# Shaping a helical minibinder against a Chryseobacterium nuclease

A phenylalanine at the very end of the target sequence marked one edge of the binding site, offering both an aromatic ring and a backbone to hydrogen-bond with. The target was a Chryseobacterium nuclease of the HNH/ENDO VII superfamily with a conserved AHH motif, or possibly one domain of it.

Target sequence: MAKEFEQAHHLIPIELITNQKVGEFIRKAINGGFEFNGKINAKWLKQFSSKFEHLKDGVHASHPQYTNRVVDFIENTVKTELGKSLSQVSKQEAKEVLEIVSQSLDEIITVNKNMKINDIIF

Starting binder, 84 residues: QDEELLEQLEEERSELQDFLNRVYHDVFRARRRERAAAASSSSARRAEASAAYRAARARFRKLARLLELITEVIRELRSRLAHQ

Backbone model:
Amino acid sequence: MAKEFEQAHHLIPIELITNQKVGEFIRKAINGGFEFNGKINAKWLKQFSSKFEHLKDGVHASHPQYTNRVVDFIENTVKTELGKSLSQVSKQEAKEVLEIVSQSLDEIITVNKNMKINDIIF
Amino acid sequence: QDEELLEQLEEERSELQDFLNRVYHDVFRARRRERAAAASSSSARRAEASAAYRAARARFRKLARLLELITEVIRELRSRLAHQ
């Protein structure tokens, strides 16, 4: 029987906390109560075999296109739905935005589970 | 020809991506309405808002699946052209 190994991945990637475009917005959302390390922003991915024992190396570096699409997703959400700059959004609104963004990313990844995350178009 | 088909599929994928984005905004609005309705004393309004949110999410997942399908077809076609 194949051994399954799951890793928790941030739906909104951790490198975005210091991103030039959205980092301040994300930190504001965290101050507003967004659980960045909570279940709302986590997705468990199964890996086969004990041979896949490295947990954190490469995951961050393996999806730059996904990370850029998430930045666009956040910016487009705020522009379209709130009509404000990222800096003008309240911390409660920022929390709400990221919760909905994370849930939508979860669904995108779920339907694309057989595709490399960096290749997923959204 | 395969090159022309690839260009057509990439344009269609771009249109599906735009459509997915529009449906995503429906999900966003429906979720906000559901959260606002949670404070209502009317169970009918809460149920209506919940149903609308679930329906928007279902449309979103359906489009995400279509976008995945066309992306896989494009990838396979590109691979075929690279081996000509």

The binder laid two helices across the target's helices and terminal loop. All structures were computed, and the effect of each replacement was judged from the modelled interface, not measured. Each design was made from the best one so far, called the parent, and its replacements were carried forward only where stated.

## 1. F28M and A64F

Binder F28, in the first helix, sat against target T77, E81, V97 and I100, while A64, in the second, grazed V111 and N112. Predicted binding was far weaker with both replaced. The binder could not be placed reliably, so no contacts showed which replacement was responsible.

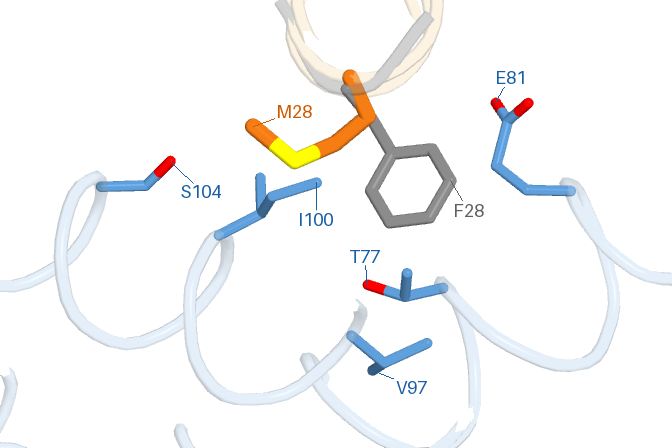
F28M laid onto the parent's pose, with the old side chain gray, the new one orange and target T77, E81, V97 and I100 blue. Here and below, any dashes link polar atoms that lie close in one sampled model; some don't hold up in repeat predictions, and the text doesn't count them.

## 2. L67V

Binder L67, in the second helix, rested on target I121. Valine made a poorer predicted binder. It still touched I121, so its shorter reach or lower helix propensity may have mattered.

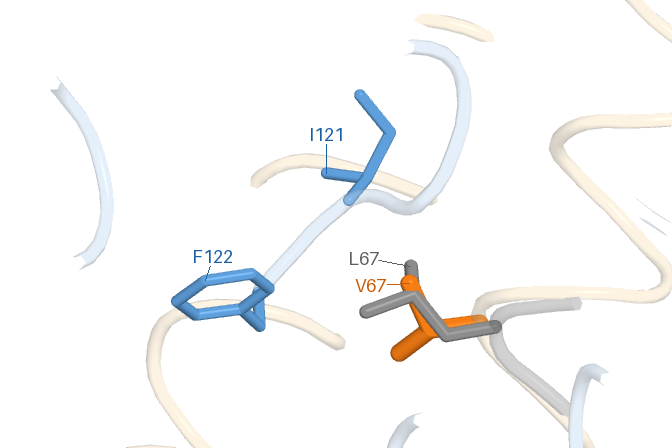
L67V beside target I121 and F122.

## 3. N21Q

In the first helix, binder N21 only brushed target F73. Glutamine was predicted to strengthen binding, and this design became the parent. Q21 lay against the ring, probably brought within reach by its extra methylene.

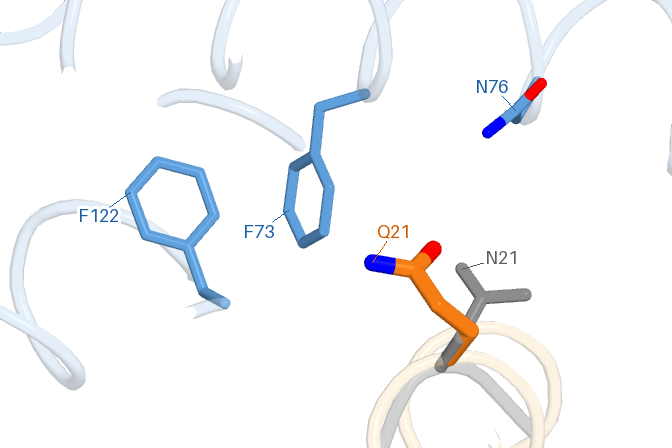
N21Q with target F73, N76 and F122.

## 4. R13Q

Binder R13, early in the first helix, leaned on target I121. Predicted binding hardly changed with glutamine. Q13 kept that contact, suggesting it needed no charge, while binder R61 left target V111.

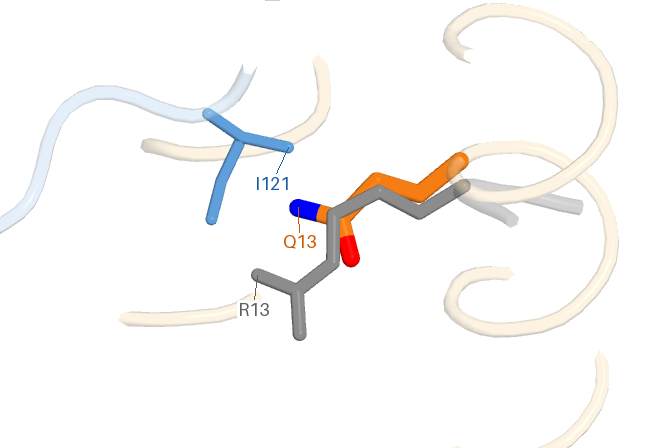
R13Q next to target I121.

## 5. E68A and R75M

On the second helix, binder E68 touched target N112 and M115, and R75 formed a salt bridge with D119. The pair gave a better predicted binder and was carried forward. A68 only skimmed the loop, while M75 lay on M115 and D119. Removing a carboxylate or adding a nonpolar partner for M115 could have helped, but neither was tested alone.

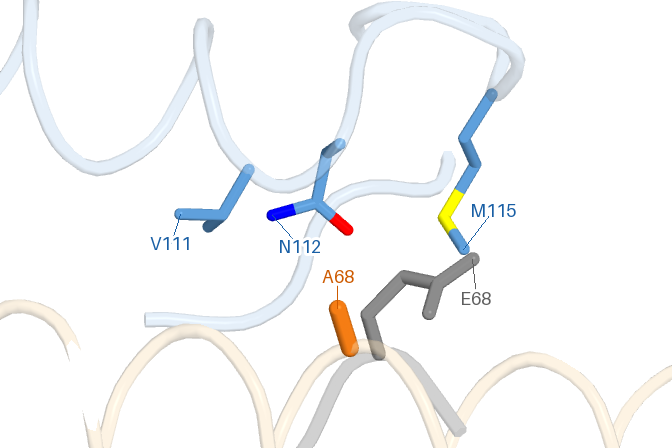
E68A facing target V111, N112 and M115.

## 6. F60H and M75E

Binder F60, in the second helix, covered target S104, E107 and I108, and M75 met M115 and D119. By the model, this design was less likely to bind. H60 retained only I108, and E75 had no stable partner. Both lost nonpolar surface and repulsion from D119 were plausible causes.

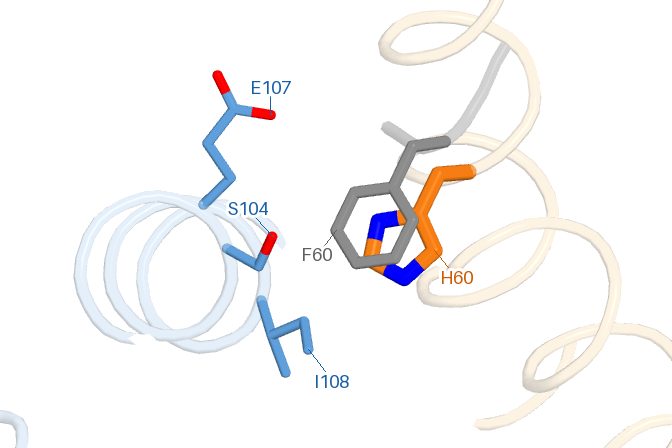
F60H against target S104, E107 and I108.

## 7. R13I and F28M

Binder R13 touched target I121, and F28 spanned T77, E81, V97 and I100. The result was a far poorer predicted binder. I13 kept I121, but M28 lost T77, and binder R32 lost its salt bridge to target E96. Because design 1 shared F28M, the flexible methionine was the likelier cause, though it was never isolated.

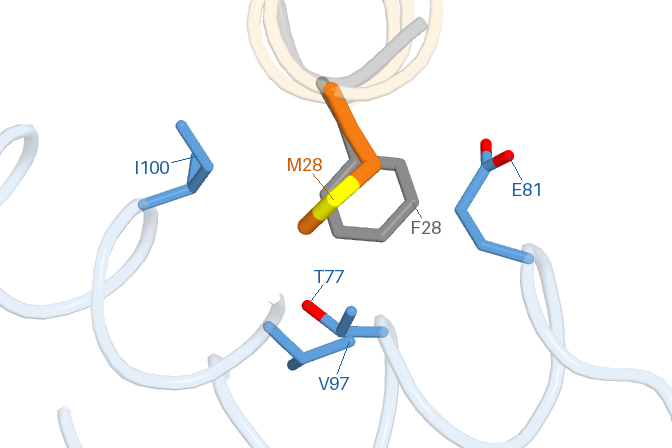
F28M among target T77, E81, V97 and I100.

## 8. H25N and L67Y

Binder H25, in the first helix, touched target T80 and hydrogen-bonded to E81, while L67 met I121. These replacements were predicted to weaken binding greatly. N25 kept the hydrogen bond but lost T80. Y67 stayed on I121, yet binder R13, Q17 and L20 lost packing against the target's tail, perhaps crowded by the larger ring. Either replacement could have been responsible.

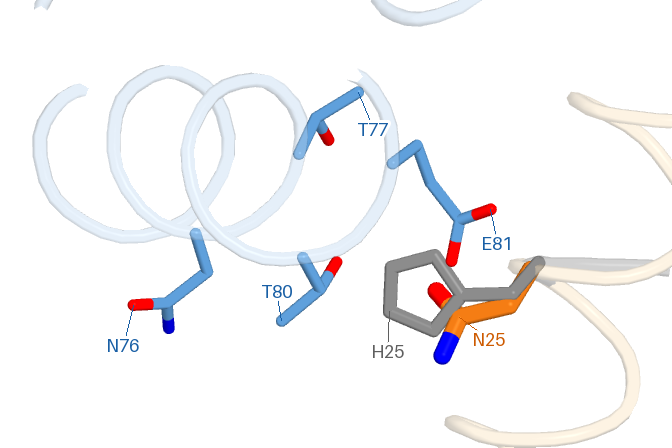
H25N near target N76, T77, T80 and E81.

## 9. E10L and Y24H

In the first helix, binder E10 had no lasting partner, whereas Y24 touched target F73, T77 and S104 and hydrogen-bonded to T77. Predicted binding stayed about level. L10 remained unengaged, and H24 met F73, T77 and I100 while bonding to S104. One polar ring apparently stood in for another.

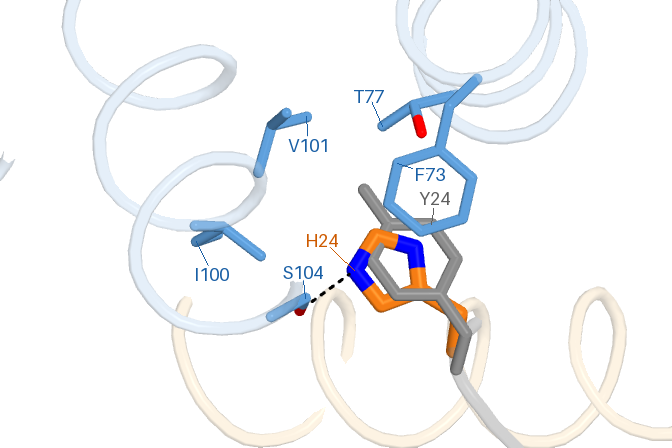
Y24H among target F73, T77, I100 and S104.

## 10. F60Y

Binder F60 lay over target S104, E107 and I108. With a hydroxyl added to its ring, predicted binding was weaker. Y60 had the same neighbors, but binder Q21 lost target F73 and binder T71 lost I121. The hydroxyl may have been costly to bury or nudged the helices.

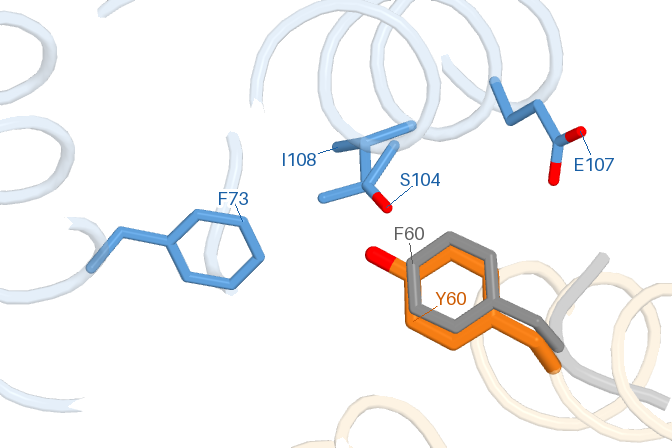
F60Y with target F73, S104, E107 and I108.

## 11. F28V and T71N

Binder F28 contacted target T77, E81, V97 and I100, and T71, in the second helix, touched M115 and I121. The model rated this design more likely to bind, making it the parent. V28 kept all but V97, and N71 hydrogen-bonded to the D119 backbone while touching I121. Binder V27 reached target I100, and binder R32 traded target E96 for the E81 backbone. The compact valine may have allowed closer seating, or the new amide anchored the loop.

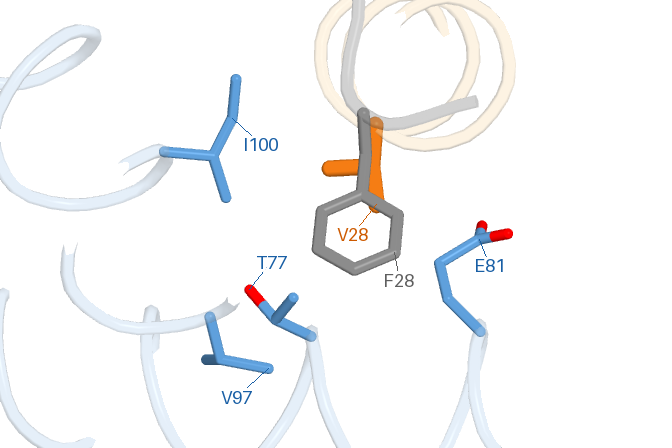
F28V facing target T77, E81, V97 and I100.

## 12. Y24H and L67N

Binder Y24 sat among target F73, T77 and S104, and L67 on I121. Replacing both gave a poorer predicted binder. H24 hydrogen-bonded to T77 and S104, while N67 exchanged packing on I121 for a bond to its backbone. Since Y24H was tolerated in design 9, losing the nonpolar leucine seemed the likelier cost.

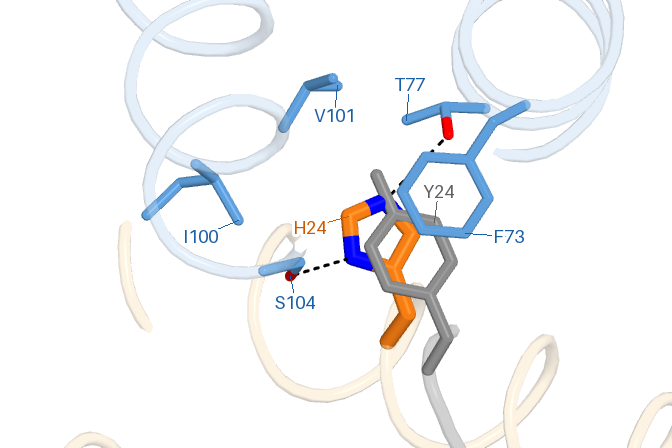
Y24H beside target F73, T77, I100, V101 and S104.

## 13. R57V and F60M

Binder R57, in the second helix, touched target Q103 and paired with the charge of E107, while F60 covered S104, E107 and I108. Predicted binding weakened. The binder shifted, with V57 scarcely reaching E107 and M60 lying on E107 and V111. The salt bridge, the ring or both had probably helped hold the helix in register.

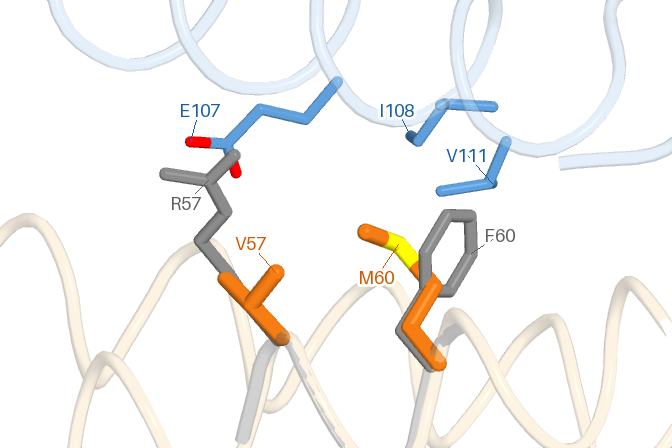
F60M and R57V near target E107, I108 and V111, with the parent laid onto the new pose.

## 14. R35K

Late in the first helix, binder R35 formed salt bridges with target E96 and E99. Lysine left the design about as likely to bind, by the model. K35 held only E96, so the E99 bridge appeared dispensable.

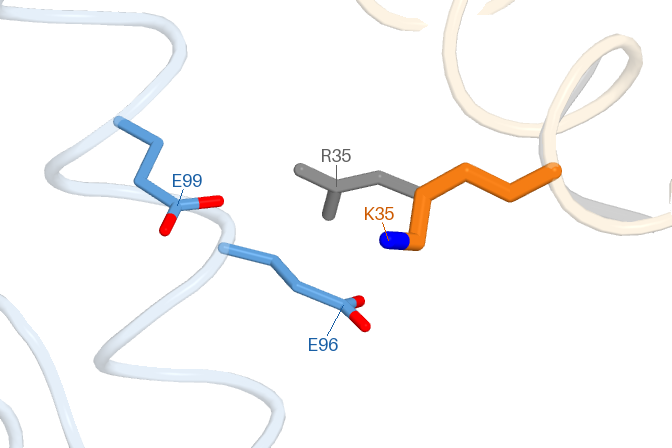
R35K opposite target E96 and E99.

## 15. R61K and A68M

On the second helix, binder R61 made a salt bridge with target E107, and A68 now rested on V111. The replacements were predicted to weaken binding. K61 touched E107 without the bridge, and M68 met N112 instead of V111. The lost charge pair or the added bulk could have explained this.

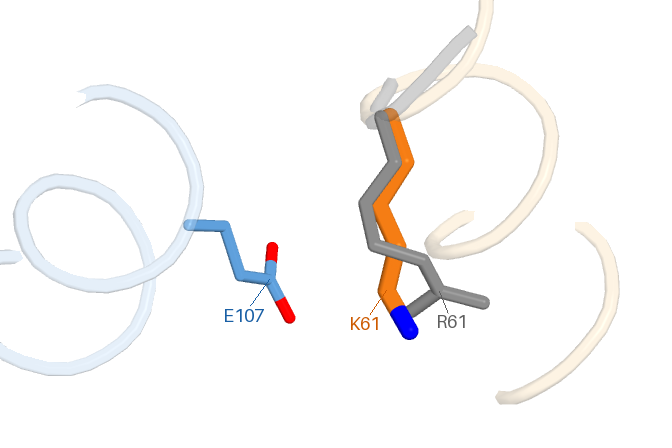
R61K alongside target E107.

## 16. R35I

Binder R35 still paired with target E96 and E99. Isoleucine produced a comparable predicted binder. I35 touched E96 with no salt bridge, and binder V27 and Y53 lost target I100. These charge pairs may have contributed little because water competed for them.

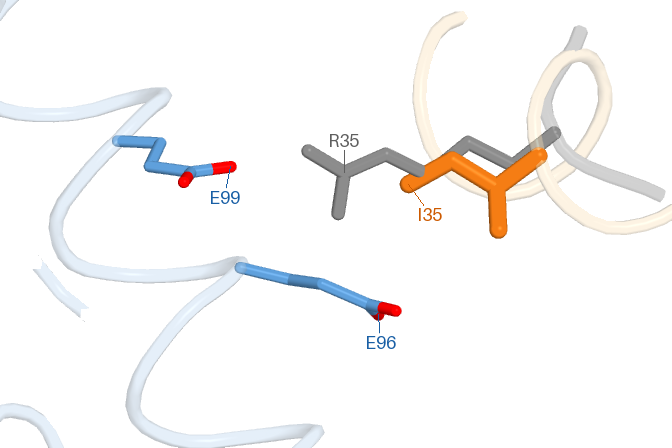
R35I near target E96 and E99.

## 17. Y24Q and R65Y

Binder Y24 hydrogen-bonded to target T77, and R65, in the second helix, to the V111 backbone. Predicted binding was essentially unchanged. Q24 touched F73 and bonded to T77 and S104, while Y65 lay on V111 without a hydrogen bond. Position 24 seemed not to require a ring, although opposing effects could have cancelled.

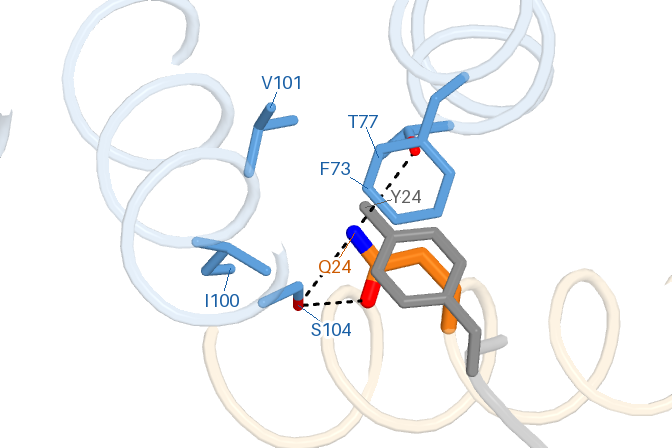
Y24Q with target F73, T77, I100 and S104.

## The final design

Design 11 was the best overall and a far better predicted binder than the start, with a confidently modelled interface. It carried N21Q, F28V, E68A, T71N and R75M.

Final sequence: QDEELLEQLEEERSELQDFLQRVYHDVVRARRRERAAAASSSSARRAEASAAYRAARARFRKLARLLALINEVIMELRSRLAHQ

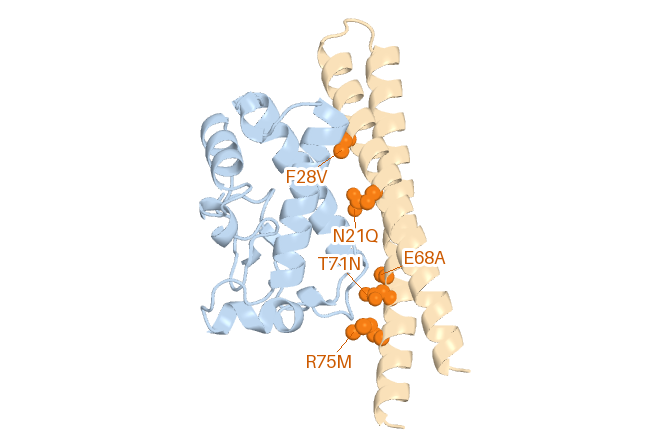
The final complex, with the target pale blue, the binder pale orange and side chains that differ from the start as orange spheres.

## What the predictions favored

The predictions favored closely fitted nonpolar side chains on the binder: phenylalanine at 60 against target I108, leucine at 67 against I121, and valine at 28 against T77 and I100. Around them, they favored glutamine at 21 and, as parts of paired replacements, alanine at 68, asparagine at 71 and methionine at 75 along the target's loop. Binder position 24 accepted several side chains able to both pack and hydrogen-bond, while 13 and 35 did not need their charge.

The predictions argued against methionine at binder position 28 and every alternative tried at 60 and 67. They also supported keeping binder H25 facing target E81, keeping binder R57 and R61 facing target E107, and avoiding bulk at 68 or an acid at 75, though that evidence came only from paired replacements.